Scientist: The site's only aromatic residue is a tyrosine, set in a helix beside a sheet. The target is an OmpA-like domain-containing protein from Pseudomonadota: MTPTGRTRIDNTLAELKSSGIRLRSISIVGHTDPIGSLEFNQRLSVARANSVRDYLVAQGVPANIIQTEGRGPSELKVTEADCRAQGKAKNRTALIACYEPNRRVDIRAAGEQGG

The starting design is a 94-residue minibinder: SPMTAAEHIARTRRAARAHGVEFRIEQLPDGTVVVTLRAPALRDRDETRERVRERERRLAEVARLALKAAAAVRAESGSTNLRVEIEITPPYPN

Predicted complex (target, then binder):
Amino acid sequence: MTPTGRTRIDNTLAELKSSGIRLRSISIVGHTDPIGSLEFNQRLSVARANSVRDYLVAQGVPANIIQTEGRGPSELKVTEADCRAQGKAKNRTALIACYEPNRRVDIRAAGEQGG
Amino acid sequence: SPMTAAEHIARTRRAARAHGVEFRIEQLPDGTVVVTLRAPALRDRDETRERVRERERRLAEVARLALKAAAAVRAESGSTNLRVEIEITPPYPN
Repeated sequence: MTPTGRTRIDNTLAELKSSGIRLRSISIVGHTDPIGSLEFNQRLSVARANSVRDYLVAQGVPANIIQTEGRGPSELKVTEADCRAQGKAKNRTALIACYEPNRRVDIRAAGEQGG
Repeated sequence: SPMTAAEHIARTRRAARAHGVEFRIEQLPDGTVVVTLRAPALRDRDETRERVRERERRLAEVARLALKAAAAVRAESGSTNLRVEIEITPPYPN
């Protein structure tokens, strides 16, 4: 996970804590671009999600509220068709660059402030 | 005089639009107020450290305003429960 990703997570956790929100669940979903085998991408997406989980646990988030999942390339933000329509699929290097938004981890944190 | 829930929501929506943050607030059938925030993607390679920090401060400001809007909705509707969902996409996952 990048330094910017860690900073964004830290800032968000601090804001929730200062507002009295108790974290109840965190869903972490890893994703890949479609380059390479499905089996490799599945393992990579799981590894990405687990890396974020390990970071959160190190920061004091209870492991029992964290769920991780890898979805490989099954939920693309940018498809090959998208890249071709933009003239960004002329060679492998261009396509790899165009696919960058697919190489991500989505983190959804849910909390409660009950009366 | 105190702002209404509608005024708080409008203020939050203006801030969210200004900062590229997706903001949604809704009330479930059981009365629970749900706030959903989705931060814009950041690309570390394309931005200076200072611009990244500024965008993060803007997300925190939208979140603060959204919580105030949720509190106003809860007060006006008599609801006691709030759920907050925040989605973050780190800029360079490998």

Colleague: Every structure and effect on binding here is a prediction, presumably a reasonable guess, but not a measurement.

Scientist: With leucine in place of Pro90, does the binder gain or lose affinity?

Colleague: It gains a great deal, by prediction, and becomes the current lead. The starting design has no reliable placement on the target. Now Leu90, in the binder's third strand, nestles among target Met1, Gly5, Ile9, Val52 and Ile107 and pairs backbones with Val105. Proline lacks an amide hydrogen, so replacing it probably allows strand pairing while adding hydrophobic contact.

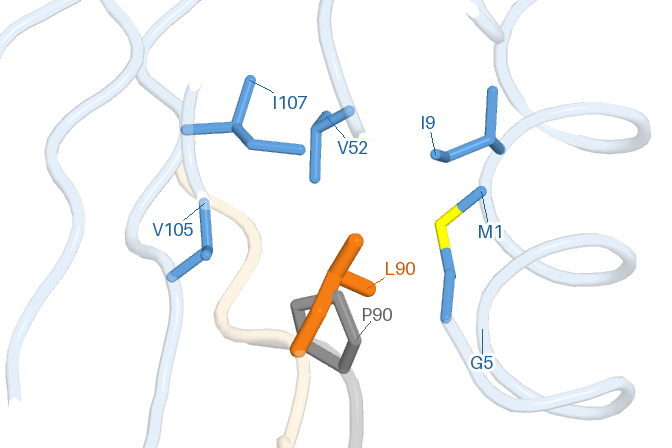
Leucine in place of Pro90 near target Ile9, Val52, Val105 and Ile107, with the old side chain gray, the new orange and target residues blue. Dashes in these pictures mark polar contacts in a single prediction; only those that persist from model to model count as bonds in the text.

Scientist: Tell me plainly whether proline in place of Leu82, with leucine in place of Pro91, helps or harms.

Colleague: It helps predicted binding, and both changes enter the current lead. Loop residue 82 keeps its backbone bond with target Gln113, but now leans on Glu112 instead. Strand residue 91 only grazes the target either way. The binder shifts, bringing its Glu56 to target Tyr55 and its Leu67 to Ser19 and Gln113. Neither change can take sole credit.

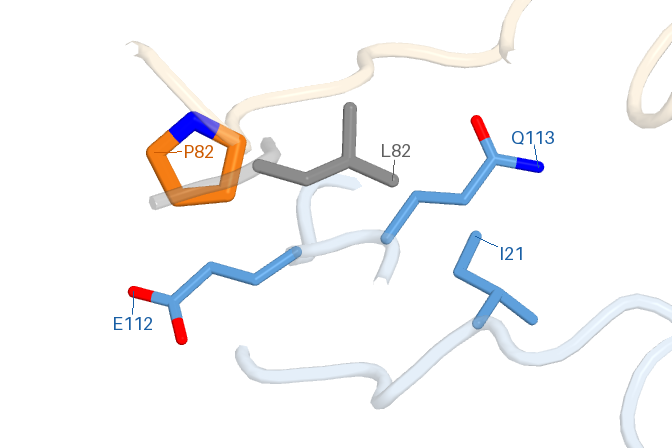
Proline in place of Leu82, with target Ile21, Glu112 and Gln113.

Scientist: Does glutamate in place of Ala18, with phenylalanine in place of Arg64, enhance binding?

Colleague: No, it reduces predicted binding. Position 18, in the first helix, stays off the interface. Arg64, in the second, forms a salt bridge with target Glu15; phenylalanine touches that glutamate but cannot balance its charge. The binder also moves, and its Leu67 loses Ser19 and Gln113.

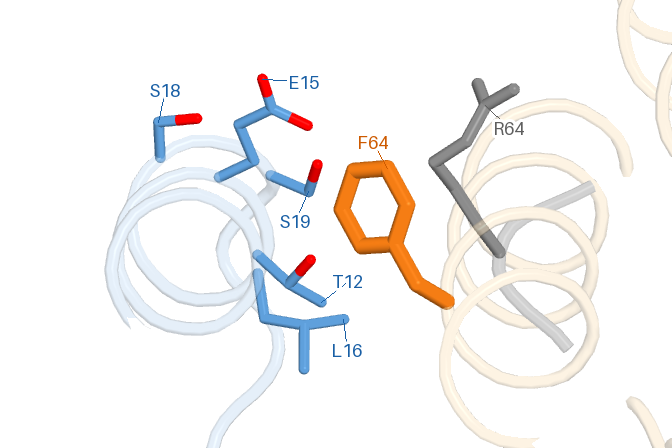
Phenylalanine in place of Arg64, with target Thr12, Glu15 and Leu16.

Scientist: Is affinity gained or lost with valine in place of Ile9 and phenylalanine in place of Arg64?

Colleague: Lost, in the prediction. Neither residue at first-helix position 9 engages the target. The bridge to target Glu15 disappears again, along with the same Leu67 contacts, although binder Glu87 gains a salt bridge with Arg108.

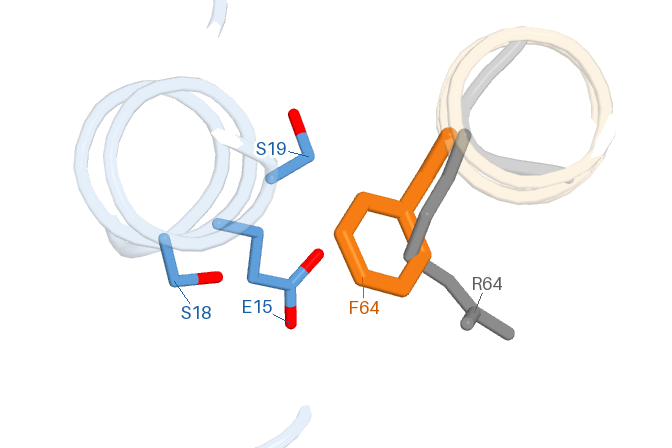
Phenylalanine in place of Arg64, with target Glu15, Ser18 and Ser19.

Scientist: Does phenylalanine in place of Arg64 help or harm on its own?

Colleague: It harms modelled binding. The ring reaches target Thr12 and Leu16, while binder Val84 loses Ile21 and Glu112. In this setting, the new contacts apparently don't repay losing those and the salt bridge.

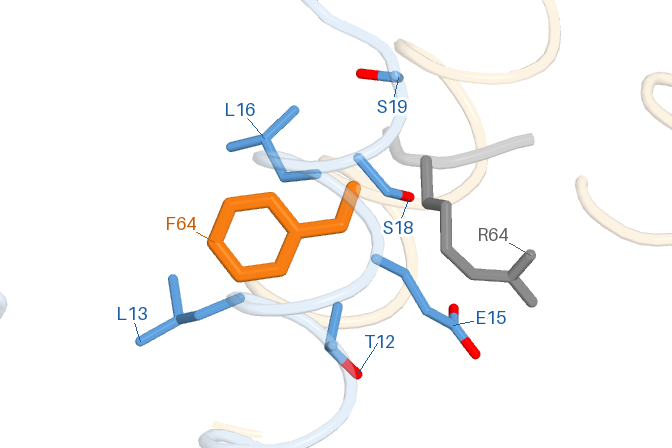
Phenylalanine in place of Arg64, with target Thr12, Glu15, Leu16 and Ser19.

Scientist: Would lysine in place of Arg57 and asparagine in place of Leu91 enhance binding?

Colleague: No, binding is expected to weaken. Lys57, in the second helix, avoids arginine's close approach to the likewise positive target Arg8. Asn91 hydrogen-bonds to the backbone of target Glu100, Pro101 and Arg103, which leucine only skims. Both look favorable, so the local contacts don't explain this step; elsewhere, binder Glu56 leaves Tyr55.

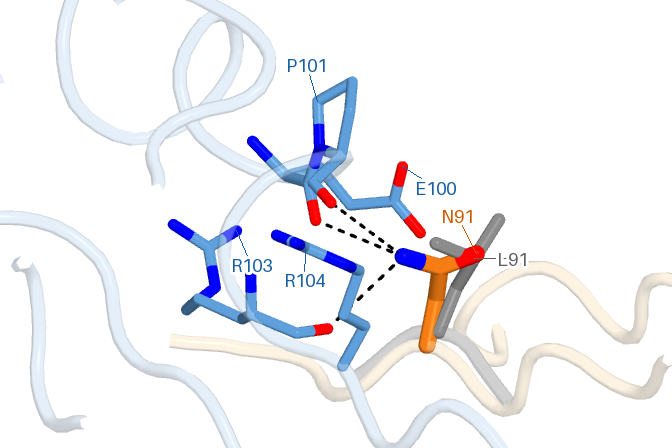
Asparagine in place of Leu91, with target Glu100, Pro101, Arg103 and Arg104.

Scientist: Does affinity rise or fall with phenylalanine in place of Tyr92 and alanine in place of Asn94?

Colleague: Predicted affinity falls. In this terminal loop, Phe92 keeps tyrosine's contacts with target Arg48, Arg103, Arg104 and Val105, and Ala94 rests against Arg103, which asparagine only brushes. Binder Leu67 loses Ser19, but the contacts give no clear cause.

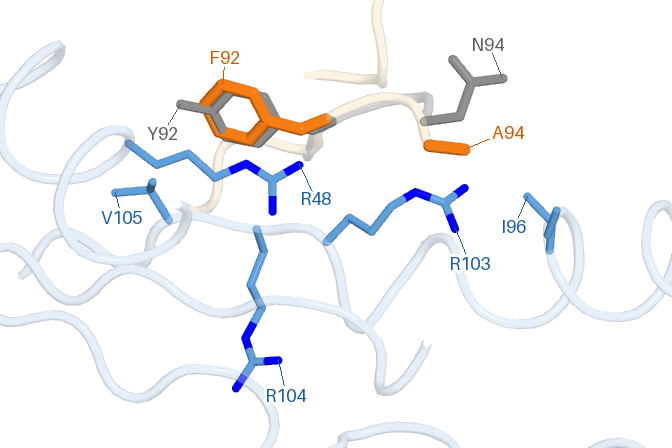
Phenylalanine in place of Tyr92 and alanine in place of Asn94, with target Arg48, Arg103, Arg104 and Val105.

Scientist: Is isoleucine in place of Ala71 a help or a harm?

Colleague: A harm, by prediction. Alanine, in the second helix, scarcely reaches target Gln113, whereas isoleucine meets Ser19, Ile21 and Gln113. Yet binder Leu67 loses Ser19 and Gln113, and Val84 loses Ile21. In this pose, the bulkier residue may simply displace its neighbors.

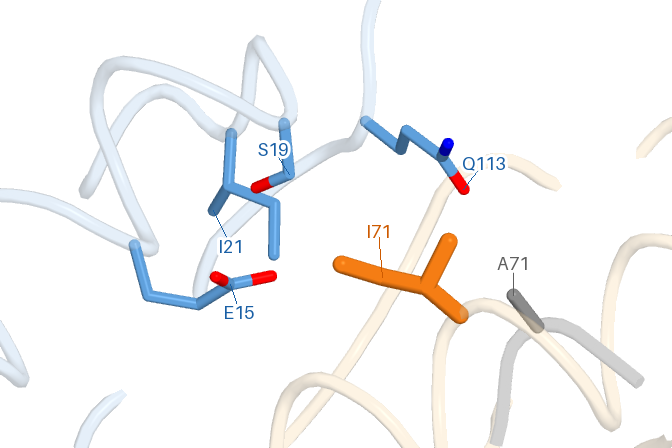
Isoleucine in place of Ala71, with target Ser19, Ile21 and Gln113.

Scientist: Is binding enhanced by asparagine in place of Glu61 and glycine in place of Ala70?

Colleague: No, the prediction is weaker binding. Position 61 has no lasting target contact either way, and Gly70 gives up alanine's faint touch on target Gln113. Binder Leu67 and Arg74 also lose their hydrogen bonds to Gln113. Glycine's flexibility could be loosening the second helix.

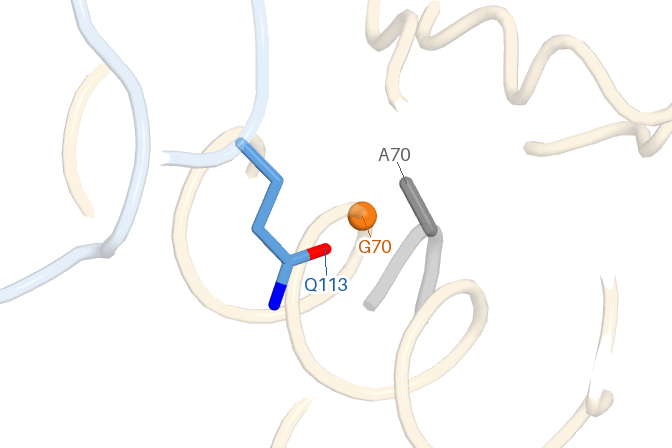
Glycine in place of Ala70, with target Gln113.

Scientist: Does the binder gain or lose with serine in place of Ala60 and phenylalanine in place of Ile88?

Colleague: It loses heavily in predicted affinity. Helical position 60 trades a light touch on target Thr12 for contact with Glu15. Strand residue 88 keeps its backbone bond with target Ile107, but the ring leaves Ile107 for Thr12 and Leu16. A branched aliphatic residue may fit better between the paired strands, though serine could share the blame.

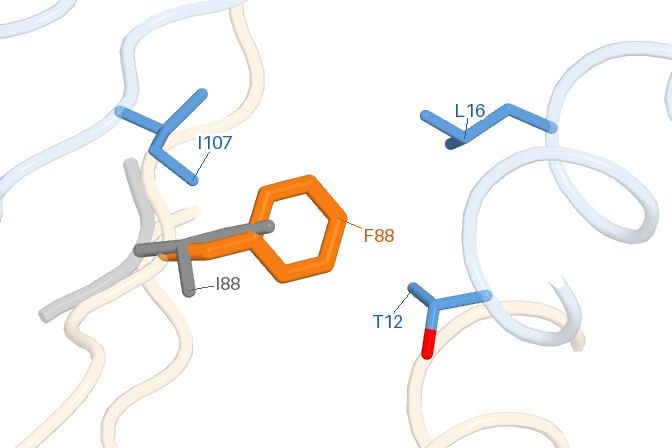
Phenylalanine in place of Ile88, with target Thr12, Leu16 and Ile107.

Scientist: Do valine in place of Glu56 and isoleucine in place of Asn94 help or harm?

Colleague: They harm predicted binding badly. Val56 still lies against target Tyr55, and Ile94 gains a backbone hydrogen bond to Arg48. Binder Leu67 and Val84 lose contacts farther off. Valine suits helices less well than glutamate, but the contacts don't account for so large a drop.

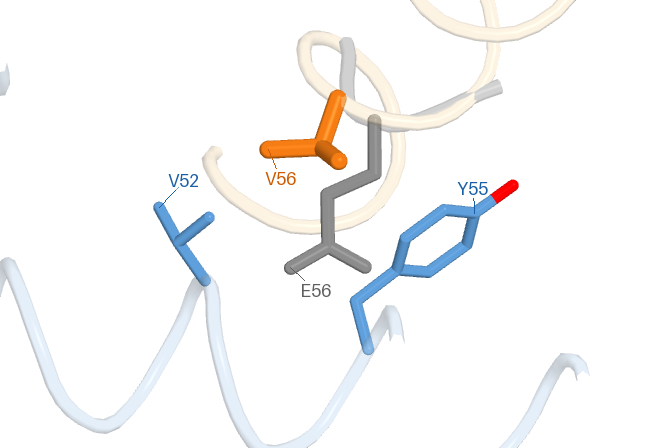
Valine in place of Glu56, with target Val52 and Tyr55 and the old binder overlaid on the new pose.

Scientist: Does proline in place of Ala60, with serine in place of Ile88, enhance binding?

Colleague: No, modelled binding drops sharply. Pro60 meets target Arg8 and Asn11, and probably distorts the helix. Ser88 retains the backbone bond with target Ile107 but loses the hydrophobic contact, as phenylalanine does. Either change could be responsible.

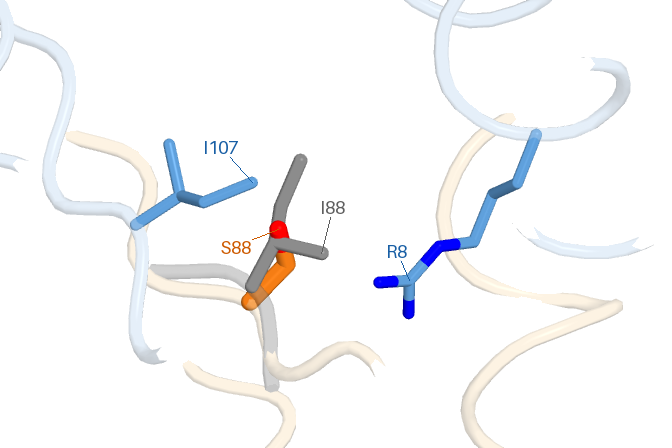
Serine in place of Ile88, with target Arg8 and Ile107.

Scientist: Is there a gain or a loss with histidine in place of Ala71 and leucine in place of Val84?

Colleague: Neither; predicted affinity is about conserved, and the current lead stays. His71's backbone bonds to target Gln113, while binder Leu67 and Arg74 lose their bonds there. Strand residue Leu84 lets go of target Glu112 but keeps Ile21 and the backbone pairing with Gly111. The exchanges seem to balance.

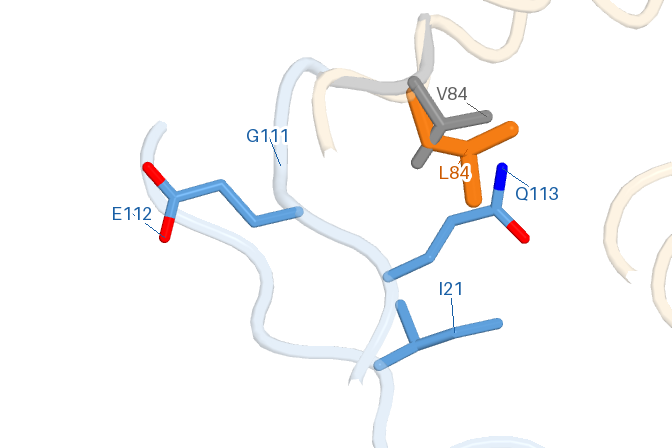
Leucine in place of Val84, with target Ile21, Gly111, Glu112 and Gln113.

Scientist: Plainly, does phenylalanine in place of Arg64, together with isoleucine in place of Ala71, help or harm?

Colleague: It helps predicted binding, and this becomes the current lead. The binder shifts. Phe64 leaves target Glu15 for a pocket of Thr12, Tyr55, Leu56 and Gln59, while Ile71 settles against Ile21 and Leu23. Binder Arg38 gains a salt bridge with Glu100, and in this pose Lys68 pairs with Glu15. Each change is harmful alone, so together they probably support a new seating of the helix, where both find hydrophobic partners.

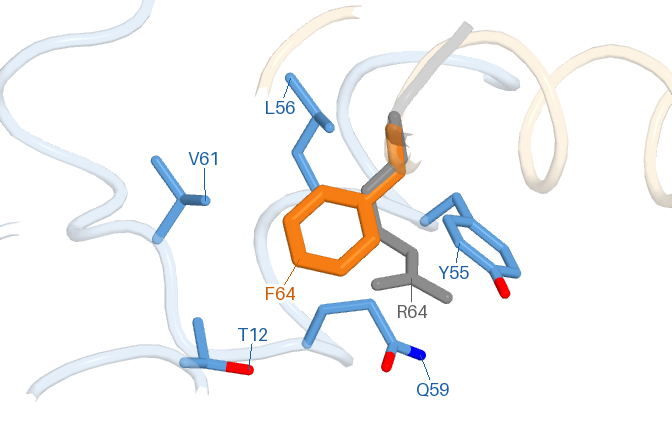
Phenylalanine in place of Arg64, with target Thr12, Tyr55, Leu56 and Gln59 and the old binder overlaid on the new pose.

Scientist: Do methionine in place of Phe64 and glutamate in place of Leu91 enhance binding?

Colleague: No, predicted binding is essentially unaltered, so neither is kept. Met64 occupies much the same pocket, swapping target Thr12 for Val61, which suggests aromaticity isn't essential. Glu91 sits near the likewise negative target Glu100, with no evident net cost.

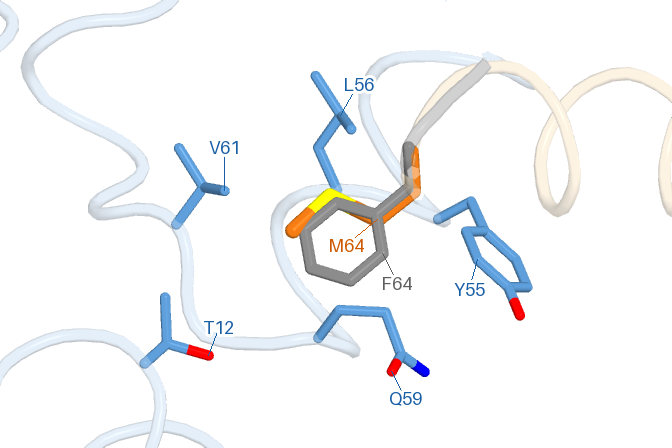
Methionine in place of Phe64, with target Tyr55, Leu56, Gln59 and Val61.

Scientist: Does affinity go up or down with lysine in place of Pro82 and arginine in place of Glu87?

Colleague: Neither, by prediction, and the current lead stands. Lys82 preserves the backbone bond with target Gln113. Strand residue Arg87 brings positive charge near target Arg108, which glutamate lay against, but binder Glu85 now forms a salt bridge with Arg108, perhaps compensating.

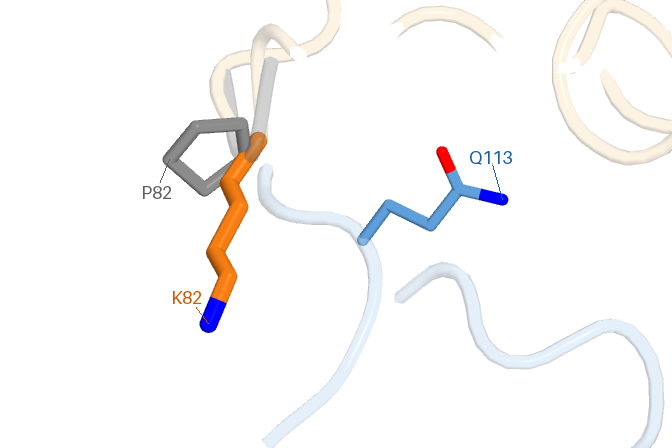
Lysine in place of Pro82, with target Gln113.

Scientist: Does valine in place of Ile71 help or harm?

Colleague: Neither, really, in the prediction, so isoleucine stays. The shorter valine keeps target Ile21 and loses Leu23, suggesting that reaching Leu23 adds little.

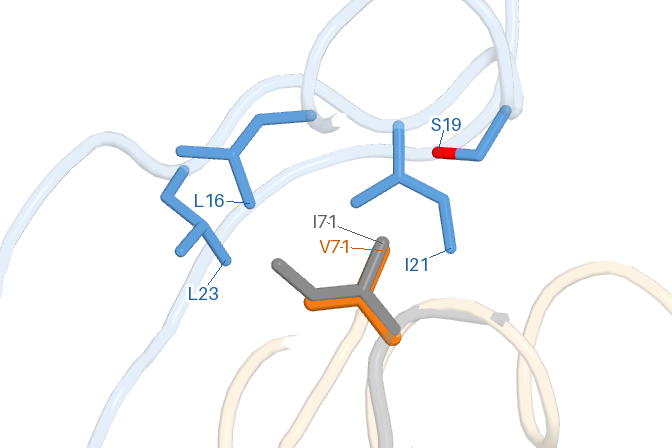
Valine in place of Ile71, with target Leu16, Ile21 and Leu23.

Scientist: Would proline in place of Ala60 and leucine in place of Pro82 enhance binding?

Colleague: No, predicted binding is greatly reduced. Ala60 rests on target Tyr55, whereas proline merely skims Asn11 and Glu15. Leu82 keeps the backbone bond with Gln113, as proline and lysine do. That makes Pro60, a helix breaker, the likelier cause, though it isn't isolated.

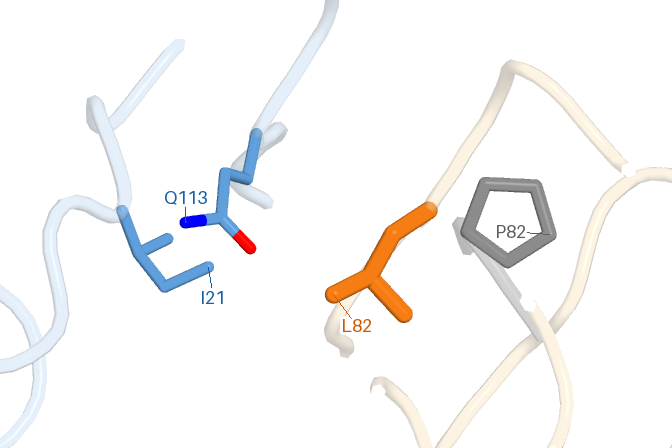
Leucine in place of Pro82, with target Ile21 and Gln113.

Scientist: Which design comes out best overall?

Colleague: The one carrying Phe64, Ile71, Pro82, Leu90 and Leu91. Its interface is confidently modelled, and it is predicted to bind far better than the start: SPMTAAEHIARTRRAARAHGVEFRIEQLPDGTVVVTLRAPALRDRDETRERVRERERRLAEVAFLALKAAIAVRAESGSTNPRVEIEITLLYPN

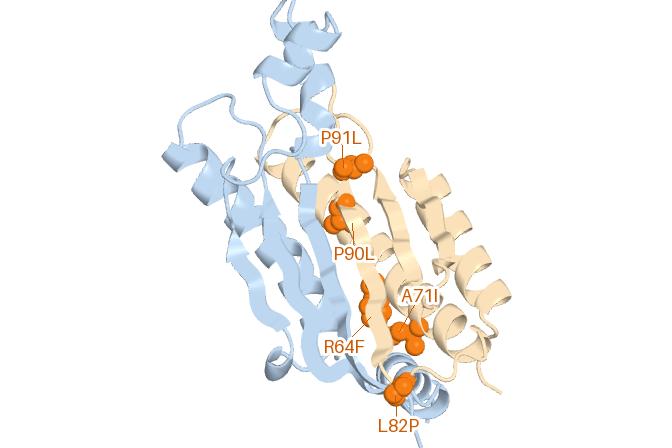
The final complex, with the target pale blue, the binder pale orange and side chains that differ from the start as orange spheres.

Scientist: So what does this target want from a binder?

Colleague: The predictions favor a strand that pairs with the edge of its sheet. Binder positions 82, 84, 86, 88, 90 and 92 bond along the target backbone from Gln113 to Arg103. Leucine at 90 and isoleucine at 88 cover target Ile107, an aliphatic residue at 84 meets Ile21, and Tyr92 lies against Arg48 and Arg103.

They also favor a helix with two hydrophobic residues introduced together: phenylalanine or methionine at 64 beside target Tyr55 and Leu56, and isoleucine or valine at 71 against Ile21. Binder Arg38 and Lys68 complement target Glu100 and Glu15.

Avoid proline at 90 and adding Phe64 or Ile71 alone. It also seems prudent to keep Ala60 and Ile88, since every variant replacing either is predicted to bind much worse, although each carries a second change.